# Editing a helical minibinder against SdhE

The starting design was a 71-residue minibinder that sat against its target, the FAD assembly factor SdhE, mainly through its second helix, with the first helix touching one edge of the site.

Target sequence: MSDITQYNRLFWHSRRGMLELDLLLLPFLEEVYRDLPAEDQKRYEQLLTCEDTDMFEWFMQRSQPKDPELRRIVELIIKHAGPV

Starting binder sequence: SRYRELKRRSDESVRSRGRFNAEFAEKVKAAAESGGVSPREMRWFLIQNALFFSYNLLLKREMAAAAAAEQ

Predicted complex (target, then binder):
């Protein structure tokens, strides 16, 4: 499968139908994902299987994922979008 | 119950938003002496408030569905 086909699949899975999640996930996919180590890329794919309500709580920093793999990728996304 | 659980999450989210906004207000006050908050700080503030708003709308819809299912 070509890199562009995989990117298009990830792009459509990264769209959640809620604009606020798209504002975090899509810039990260476009600007960071391709330069990540393979393990972090797998973590991103795992994140896309999570429920929107859980992701809302994580990105608001109200809670953290129980799974360390998810905690890692959520931290990377917040670092990209956050104030620093 | 599911309704009570969702309401608890919604109430906690409202308090968390209040704390976040108060902290941002302190940053704005402090930054008035140094030239304002950065564009990234402003963007993050706007993103956070948008997330809180939509999260609470989603929870209210889920609470209404839970209440209807219990009738």
């Amino acid at each position: 499968m070509s890199d562009i086909t995989q990117y298009n699949r990830l792009f459509w899975h990264s769209r959640r139908g809620m604009l606020e999640l798209d504002l975090l996930l899509l810039p990260f996919l476009e600007e960071v994902y391709r330069d990540l180590p393979a393990e972090d890329q797998k973590r991103y794919e795992q994140l896309l299987t999570c429920e929107d309500t859980d992701m809302f709580e994580w990105f608001m920093q109200r809670s953290q994922p129980k799974d360390p793999e998810l905690r890692r990728i959520v931290e990377l996304i917040i670092k990209h979008a956050g104030p620093v | 119950s599911r309704y009570r659980e969702l309401k608890r999450r919604s109430d906690e989210s409202v308090r968390s938003r209040g704390r976040f906004n108060a902290e941002f207000a302190e940053k704005v006050k402090a930054a008035a002496e140094s030239g304002g908050v950065s564009p990234r700080e402003m963007r993050w503030f706007l993103i956070q408030n948008a997330l809180f708003f939509s999260y609470n709308l989603l929870l209210k819809r889920e609470m209404a569905a839970a209440a209807a299912a219990e009738q």

On the binder's second helix, Arg40, Arg43 and Trp44 met the target's C-terminal tail, while Leu51, Ser54 and Tyr55 gathered around target Phe56. The first helix faced target Arg62. All structures and binding outcomes here were computed, and none was measured.

## The Arg62 edge and the central patch

The first candidate changed binder Ser16, which rested against target Arg62, to Asp. Predicted affinity for the target was about the same, so the starting design remained the current lead. Asp16 formed a salt bridge with that arginine, but at an interface edge such a pair may only just repay the cost of shedding water.

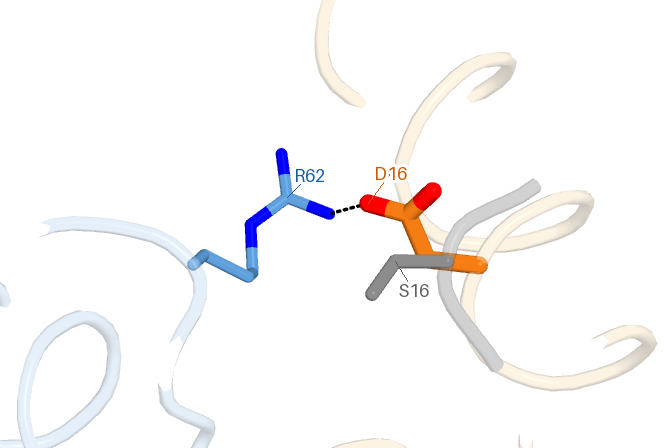
Ser16 to Asp beside target Arg62, with the old side chain in gray, the new one in orange and the target in blue. In every panel, a dashed line is a polar contact in that particular model; only those that persist from model to model count as bonds in the text.

Next came Glu12 to Ser, Arg19 to Lys, Ile47 to Val and Leu51 to Gly. Binder Glu12 had paired with target Arg62, and binder Arg19 had sat near that same positive charge. Ile47 had touched target Leu24, and Leu51 had nestled among target Glu20, Leu24, Phe56, Phe59 and Met60. The computed verdict was strongly destabilizing for binding, and the binder could not be placed reliably. Stripping a leucine from a mostly hydrophobic patch, and putting glycine in a helix, is a likely cause, although the edits were not separated.

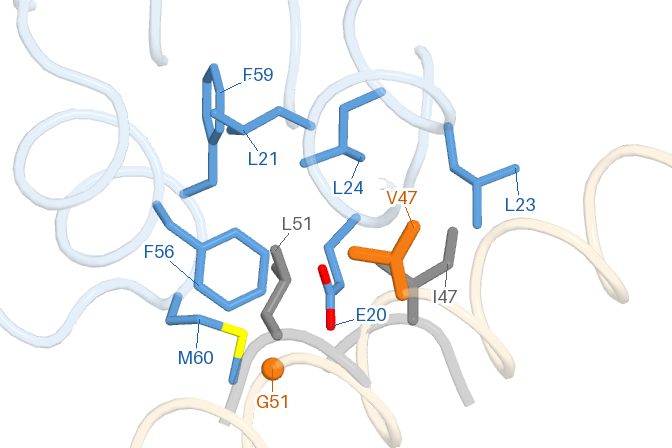
Leu51 to Gly and Ile47 to Val, with target residues including Leu24, Phe56, Phe59 and Met60.

Another candidate combined Arg9 to Lys, Ser16 to Asp, Glu33 to Asp and Leu57 to Arg. Binder Arg9 had grazed target Glu57 and Ser16 had leaned on target Arg62, while the other two had no lasting contact. The predicted effect on binding was favorable, and all four edits entered the current lead. Lys9 made a salt bridge with target Glu57, as Asp16 did with target Arg62. Since Asp16 alone had changed little, Lys9 is a tempting explanation, but the gain belongs to the set.

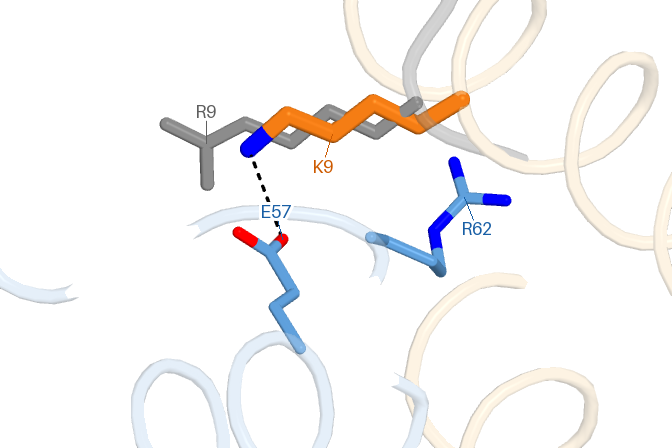
Arg9 to Lys, with target Glu57 and Arg62.

Binder Ser13, which only brushed target Arg62, was then changed to Ala. Set against the current lead, this candidate was a weaker predicted binder and was dropped. Ala13 had no steady partner. Farther off, binder Leu58 gained contact with target Phe56, but Arg40 and Arg43 lost hydrogen bonds to the backbone of target Lys79 and His80, respectively. The edit may have subtly shifted how the binder sat.

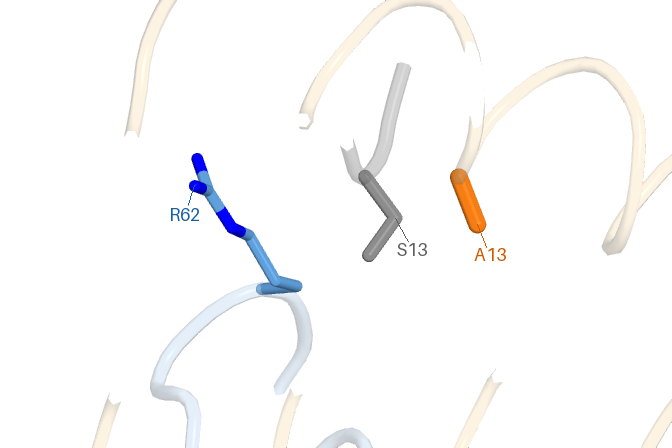
Ser13 to Ala, with target Arg62.

The next edit took binder Leu51, seated among target Leu24, Phe56, Phe59 and their neighbors, to Arg. Modelled affinity fell sharply, and no dependable bound arrangement emerged. Because this edit stood alone, it showed that position 51 was sensitive, probably because a long, charged side chain is costly to bury among nonpolar groups.

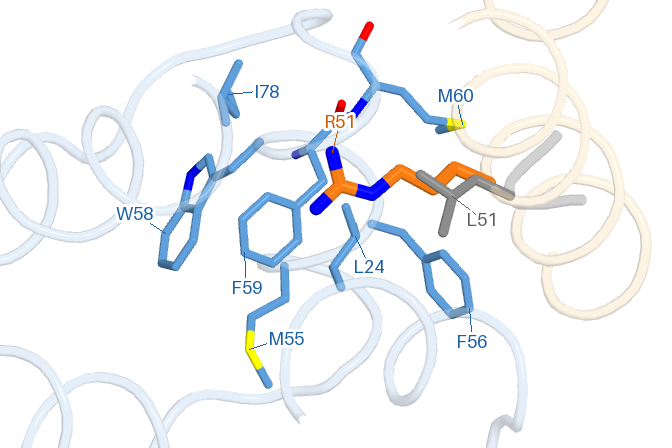
Leu51 to Arg laid onto the earlier design's pose, with target residues including Leu24, Phe56, Phe59 and Met60.

Glu41 to Val, Trp44 to Ile, Leu51 to Ile and Tyr55 to Arg came together. Binder Glu41 had touched target Pro83, and Trp44 had covered target Ile78 and Ala81 through Pro83. Leu51 had filled the central patch, while Tyr55 had lain against target Phe56, Met60 and Arg62 and hydrogen-bonded to target Glu57. The set was predicted to be severely destabilizing for binding, and no trustworthy complex was found. Losing two broad aromatic surfaces could explain that, so whether Ile alone would serve at position 51 stayed open.

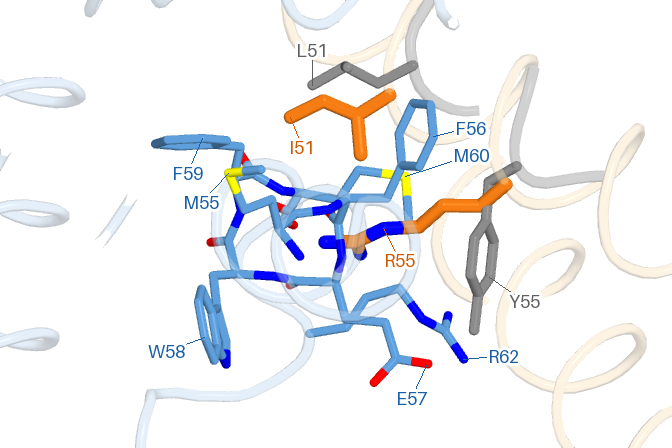
Leu51 to Ile and Tyr55 to Arg laid onto the earlier design's pose, with target residues including Phe56, Glu57, Phe59 and Met60.

## The binder's loop and the interface rim

Ala32, in the loop between the binder's helices and without a steady target contact, was changed to Pro. The computed effect on binding was favorable, and this became the current lead. Pro32 did not engage the target either, though binder Leu58 picked up target Phe56 and binder Phe52 let go of target Met60. Those contacts do not clearly explain the gain. Proline restricts the backbone and may have steadied the helices in a useful arrangement.

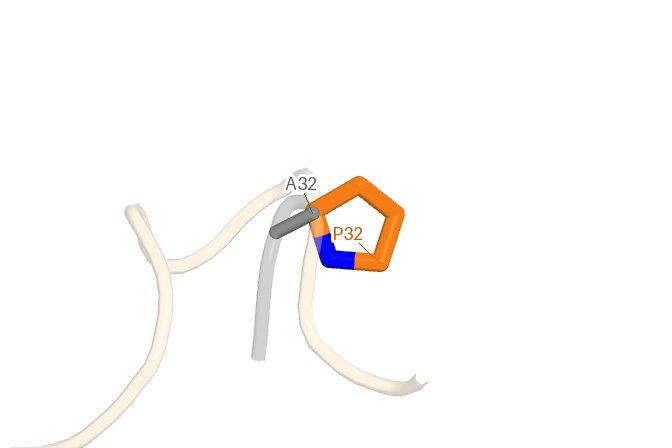
Ala32 to Pro, with no target residue near enough to be drawn.

Ser13 to Ala was tried again in this background, where the serine still skimmed target Arg62. The candidate was expected to bind more weakly than the current lead, so Ser stayed. Ala13 kept the glancing contact, and binder Arg40 gained one with target Val84. Two losses with different contact changes suggest that the serine hydroxyl was useful, though these contacts did not show how.

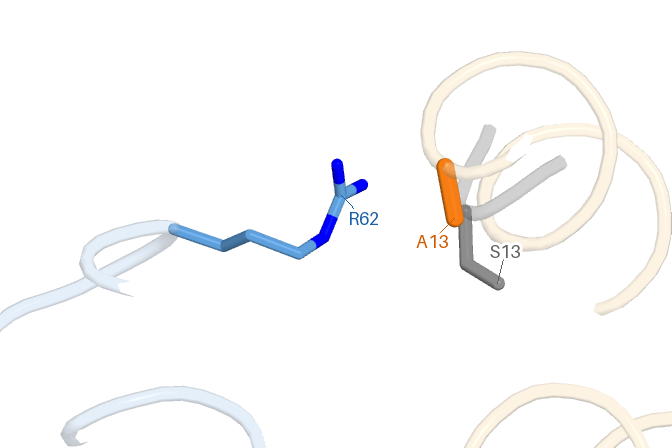
Ser13 to Ala, shown next to target Arg62.

Binder Ala50, which sat against target Glu20, was changed to Met. Predicted affinity decreased, and the edit was discarded. Met50 reached target Leu19 and Leu23 as well as Glu20, so touching more of the target was not enough. The longer side chain may have crowded the site or paid too much to give up its flexibility.

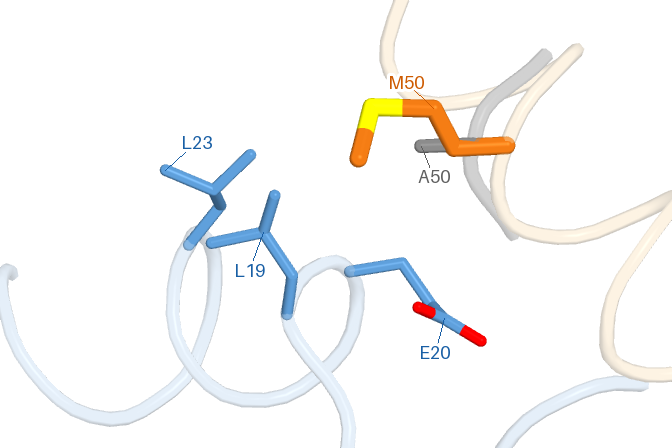
Ala50 to Met, with target Leu19, Glu20 and Leu23.

Arg43 to Lys altered a binder residue that had hydrogen-bonded to the backbone of target His80 and Ala81 and pressed against the latter. The computed verdict was neutral for binding, and the current lead kept Arg. Lys43 made no persistent contact, which suggests those interactions were worth little overall.

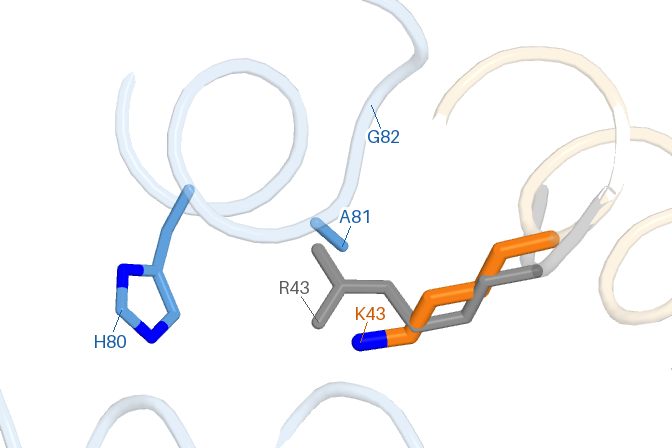
Arg43 to Lys, with target His80, Ala81 and Gly82.

Binder Arg17, which had no regular partner on the target, was changed to Gln. The modelled effect on binding was favorable, and Gln17 was carried forward. It hydrogen-bonded to target Arg62, while binder Asp16 gained packing against that arginine and binder Glu12 lost its salt bridge to it. A neutral amide can accept a hydrogen bond from arginine, and removing a nearby positive charge may also have helped.

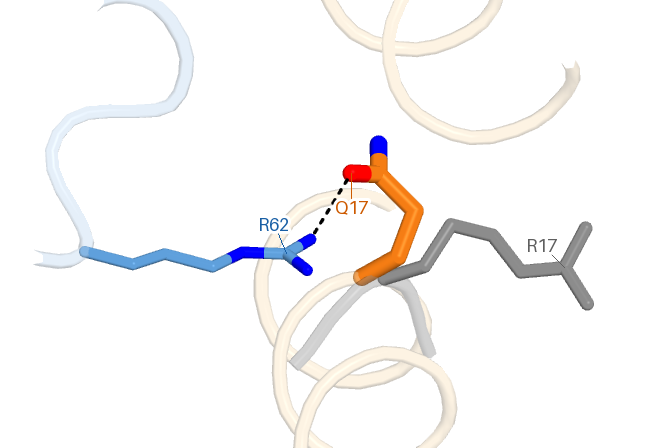
Arg17 to Gln, with target Arg62.

## The second helix and the target's tail

One candidate joined Arg40 to Gln, Ile47 to Arg, Ala50 to Tyr and Tyr55 to Glu. Binder Arg40 had hydrogen-bonded to the backbone of target His80, Gly82 and Val84. Ile47 had touched target Leu24, Ala50 target Glu20, and Tyr55 target Phe56, Glu57 and Met60. Set against the current lead, this was a far weaker predicted binder, with no convincing placement. Plausible causes include a looser hold on the tail, bulk at position 50 and a new negative charge beside target Glu57.

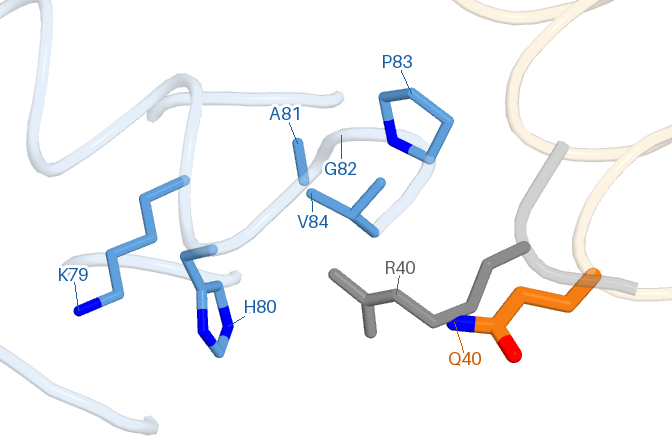
Arg40 to Gln laid onto the earlier design's pose, with target Lys79 through Val84.

Lys9 to Arg, Glu41 to Asp, Ser54 to Asn and Leu58 to Phe followed. Binder Lys9 had paired with target Glu57, and Glu41 had touched target Pro83. Ser54 had hydrogen-bonded to target Glu20 beside target Phe56, and Leu58 had met target Met18, Thr53 and Phe56. Computed affinity dropped steeply, and the binding mode became uncertain. Each edit looks chemically mild, but larger side chains at both 54 and 58 may have overfilled a close-fitting surface.

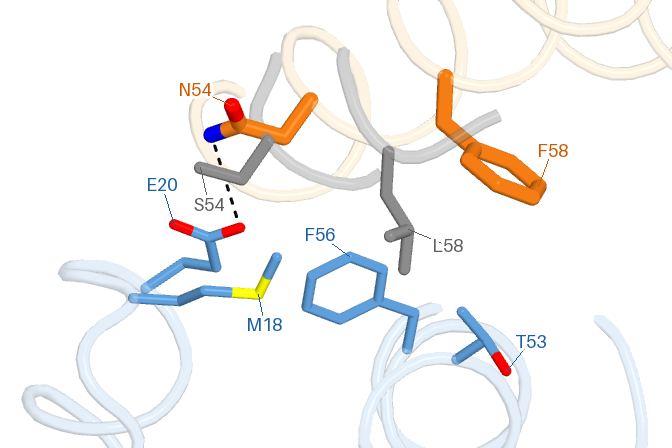
Ser54 to Asn and Leu58 to Phe, with target Met18, Glu20, Thr53 and Phe56.

Another set comprised Arg40 to Val, Glu41 to Gln, Arg43 to Leu and Tyr55 to Met. The first three binder residues had lined the target's tail, and Tyr55 had supplied ring packing and a hydrogen bond to target Glu57. The predicted verdict was heavily destabilizing for binding, with no well-defined complex. Val and Leu side chains cannot donate hydrogen bonds to the tail, and Met lacks tyrosine's ring and hydroxyl, so either region could have contributed.

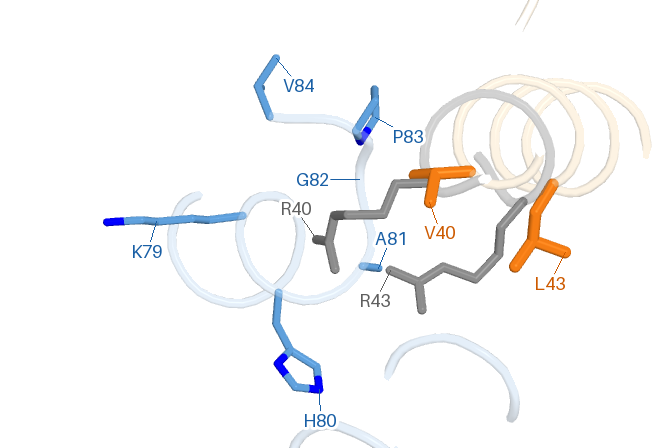
Arg40 to Val and Arg43 to Leu, with target Lys79 through Val84.

Binder Arg40 was then changed to Ile on its own. Besides bonding to the tail's backbone, the arginine had lain along target Pro83 and Val84. The modelled effect on binding was highly detrimental. Ile40 kept only the contact with target Pro83, suggesting that arginine's reach and hydrogen bonds mattered in a way that a short hydrophobic group could not replace.

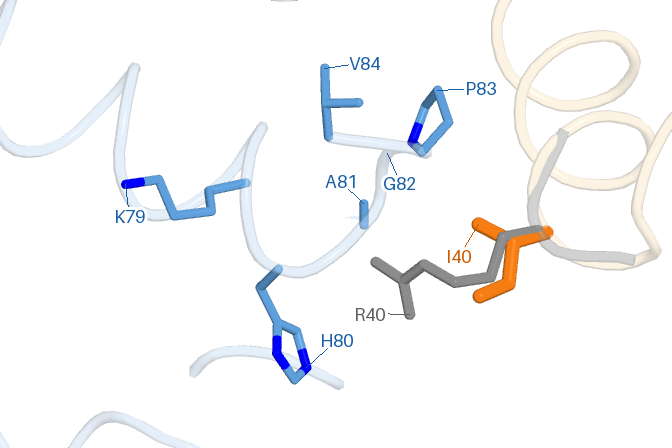
Arg40 to Ile, with target Lys79 through Val84.

Ser13 to Glu, Leu51 to Trp, Ser54 to His and Tyr55 to Val were made together. In the current lead, binder Ser13 now hydrogen-bonded to target Arg62, Leu51 occupied the central patch, and Ser54 and Tyr55 bonded to target Glu20 and Glu57, respectively. This candidate was predicted to be a much weaker binder than the current lead and could not be positioned with any certainty. Trp and His may have been too large and Val too small, but no single edit can be blamed.

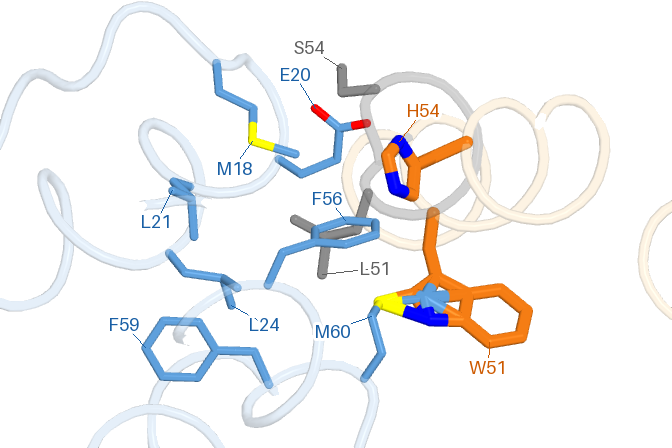
Leu51 to Trp and Ser54 to His, with target residues including Glu20, Leu24, Phe56 and Phe59.

## The interface as a whole

The best design was the candidate that introduced Gln17. It carried Arg9 to Lys, Ser16 to Asp, Arg17 to Gln, Ala32 to Pro, Glu33 to Asp and Leu57 to Arg. Its interface was modelled with confidence, and its predicted binding was far better than that of the starting design.

Final binder sequence: SRYRELKRKSDESVRDQGRFNAEFAEKVKAAPDSGGVSPREMRWFLIQNALFFSYNRLLKREMAAAAAAEQ

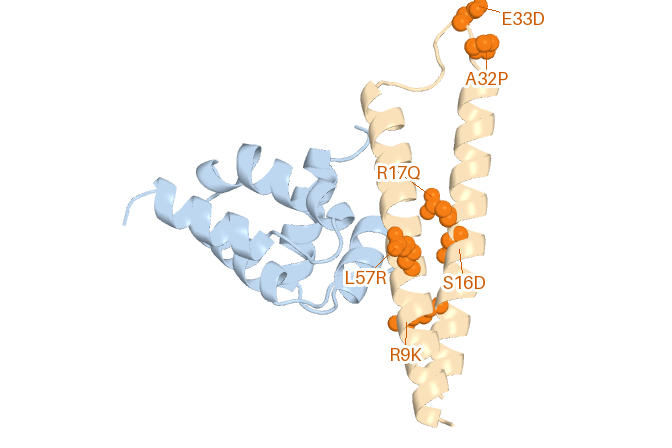
The whole final complex, with the target in pale blue, the binder in pale orange and side chains that differ from the start as orange spheres.

The predictions favor a binder with Leu51 in the target's hydrophobic patch and Arg40 donating hydrogen bonds to the backbone of its tail. Single edits exposed both as sensitive, whereas binder position 43 tolerated Lys. Around them, the favored binder has aromatic Trp44 and Tyr55, aliphatic Ile47 and Leu58, and a small hydroxyl at Ser54, although these were only edited in groups.

On the binder's first helix, the predictions favor Ser13 and Gln17 as neutral polar partners for target Arg62. Lys9 opposite target Glu57 and Asp16 beside target Arg62 belong to a favorable set, and Pro32 helps from the loop without direct contact. The predictions argue against burying a charge at binder position 51, putting a short hydrophobic residue at 40, enlarging Ala50 or removing the hydroxyl of Ser13.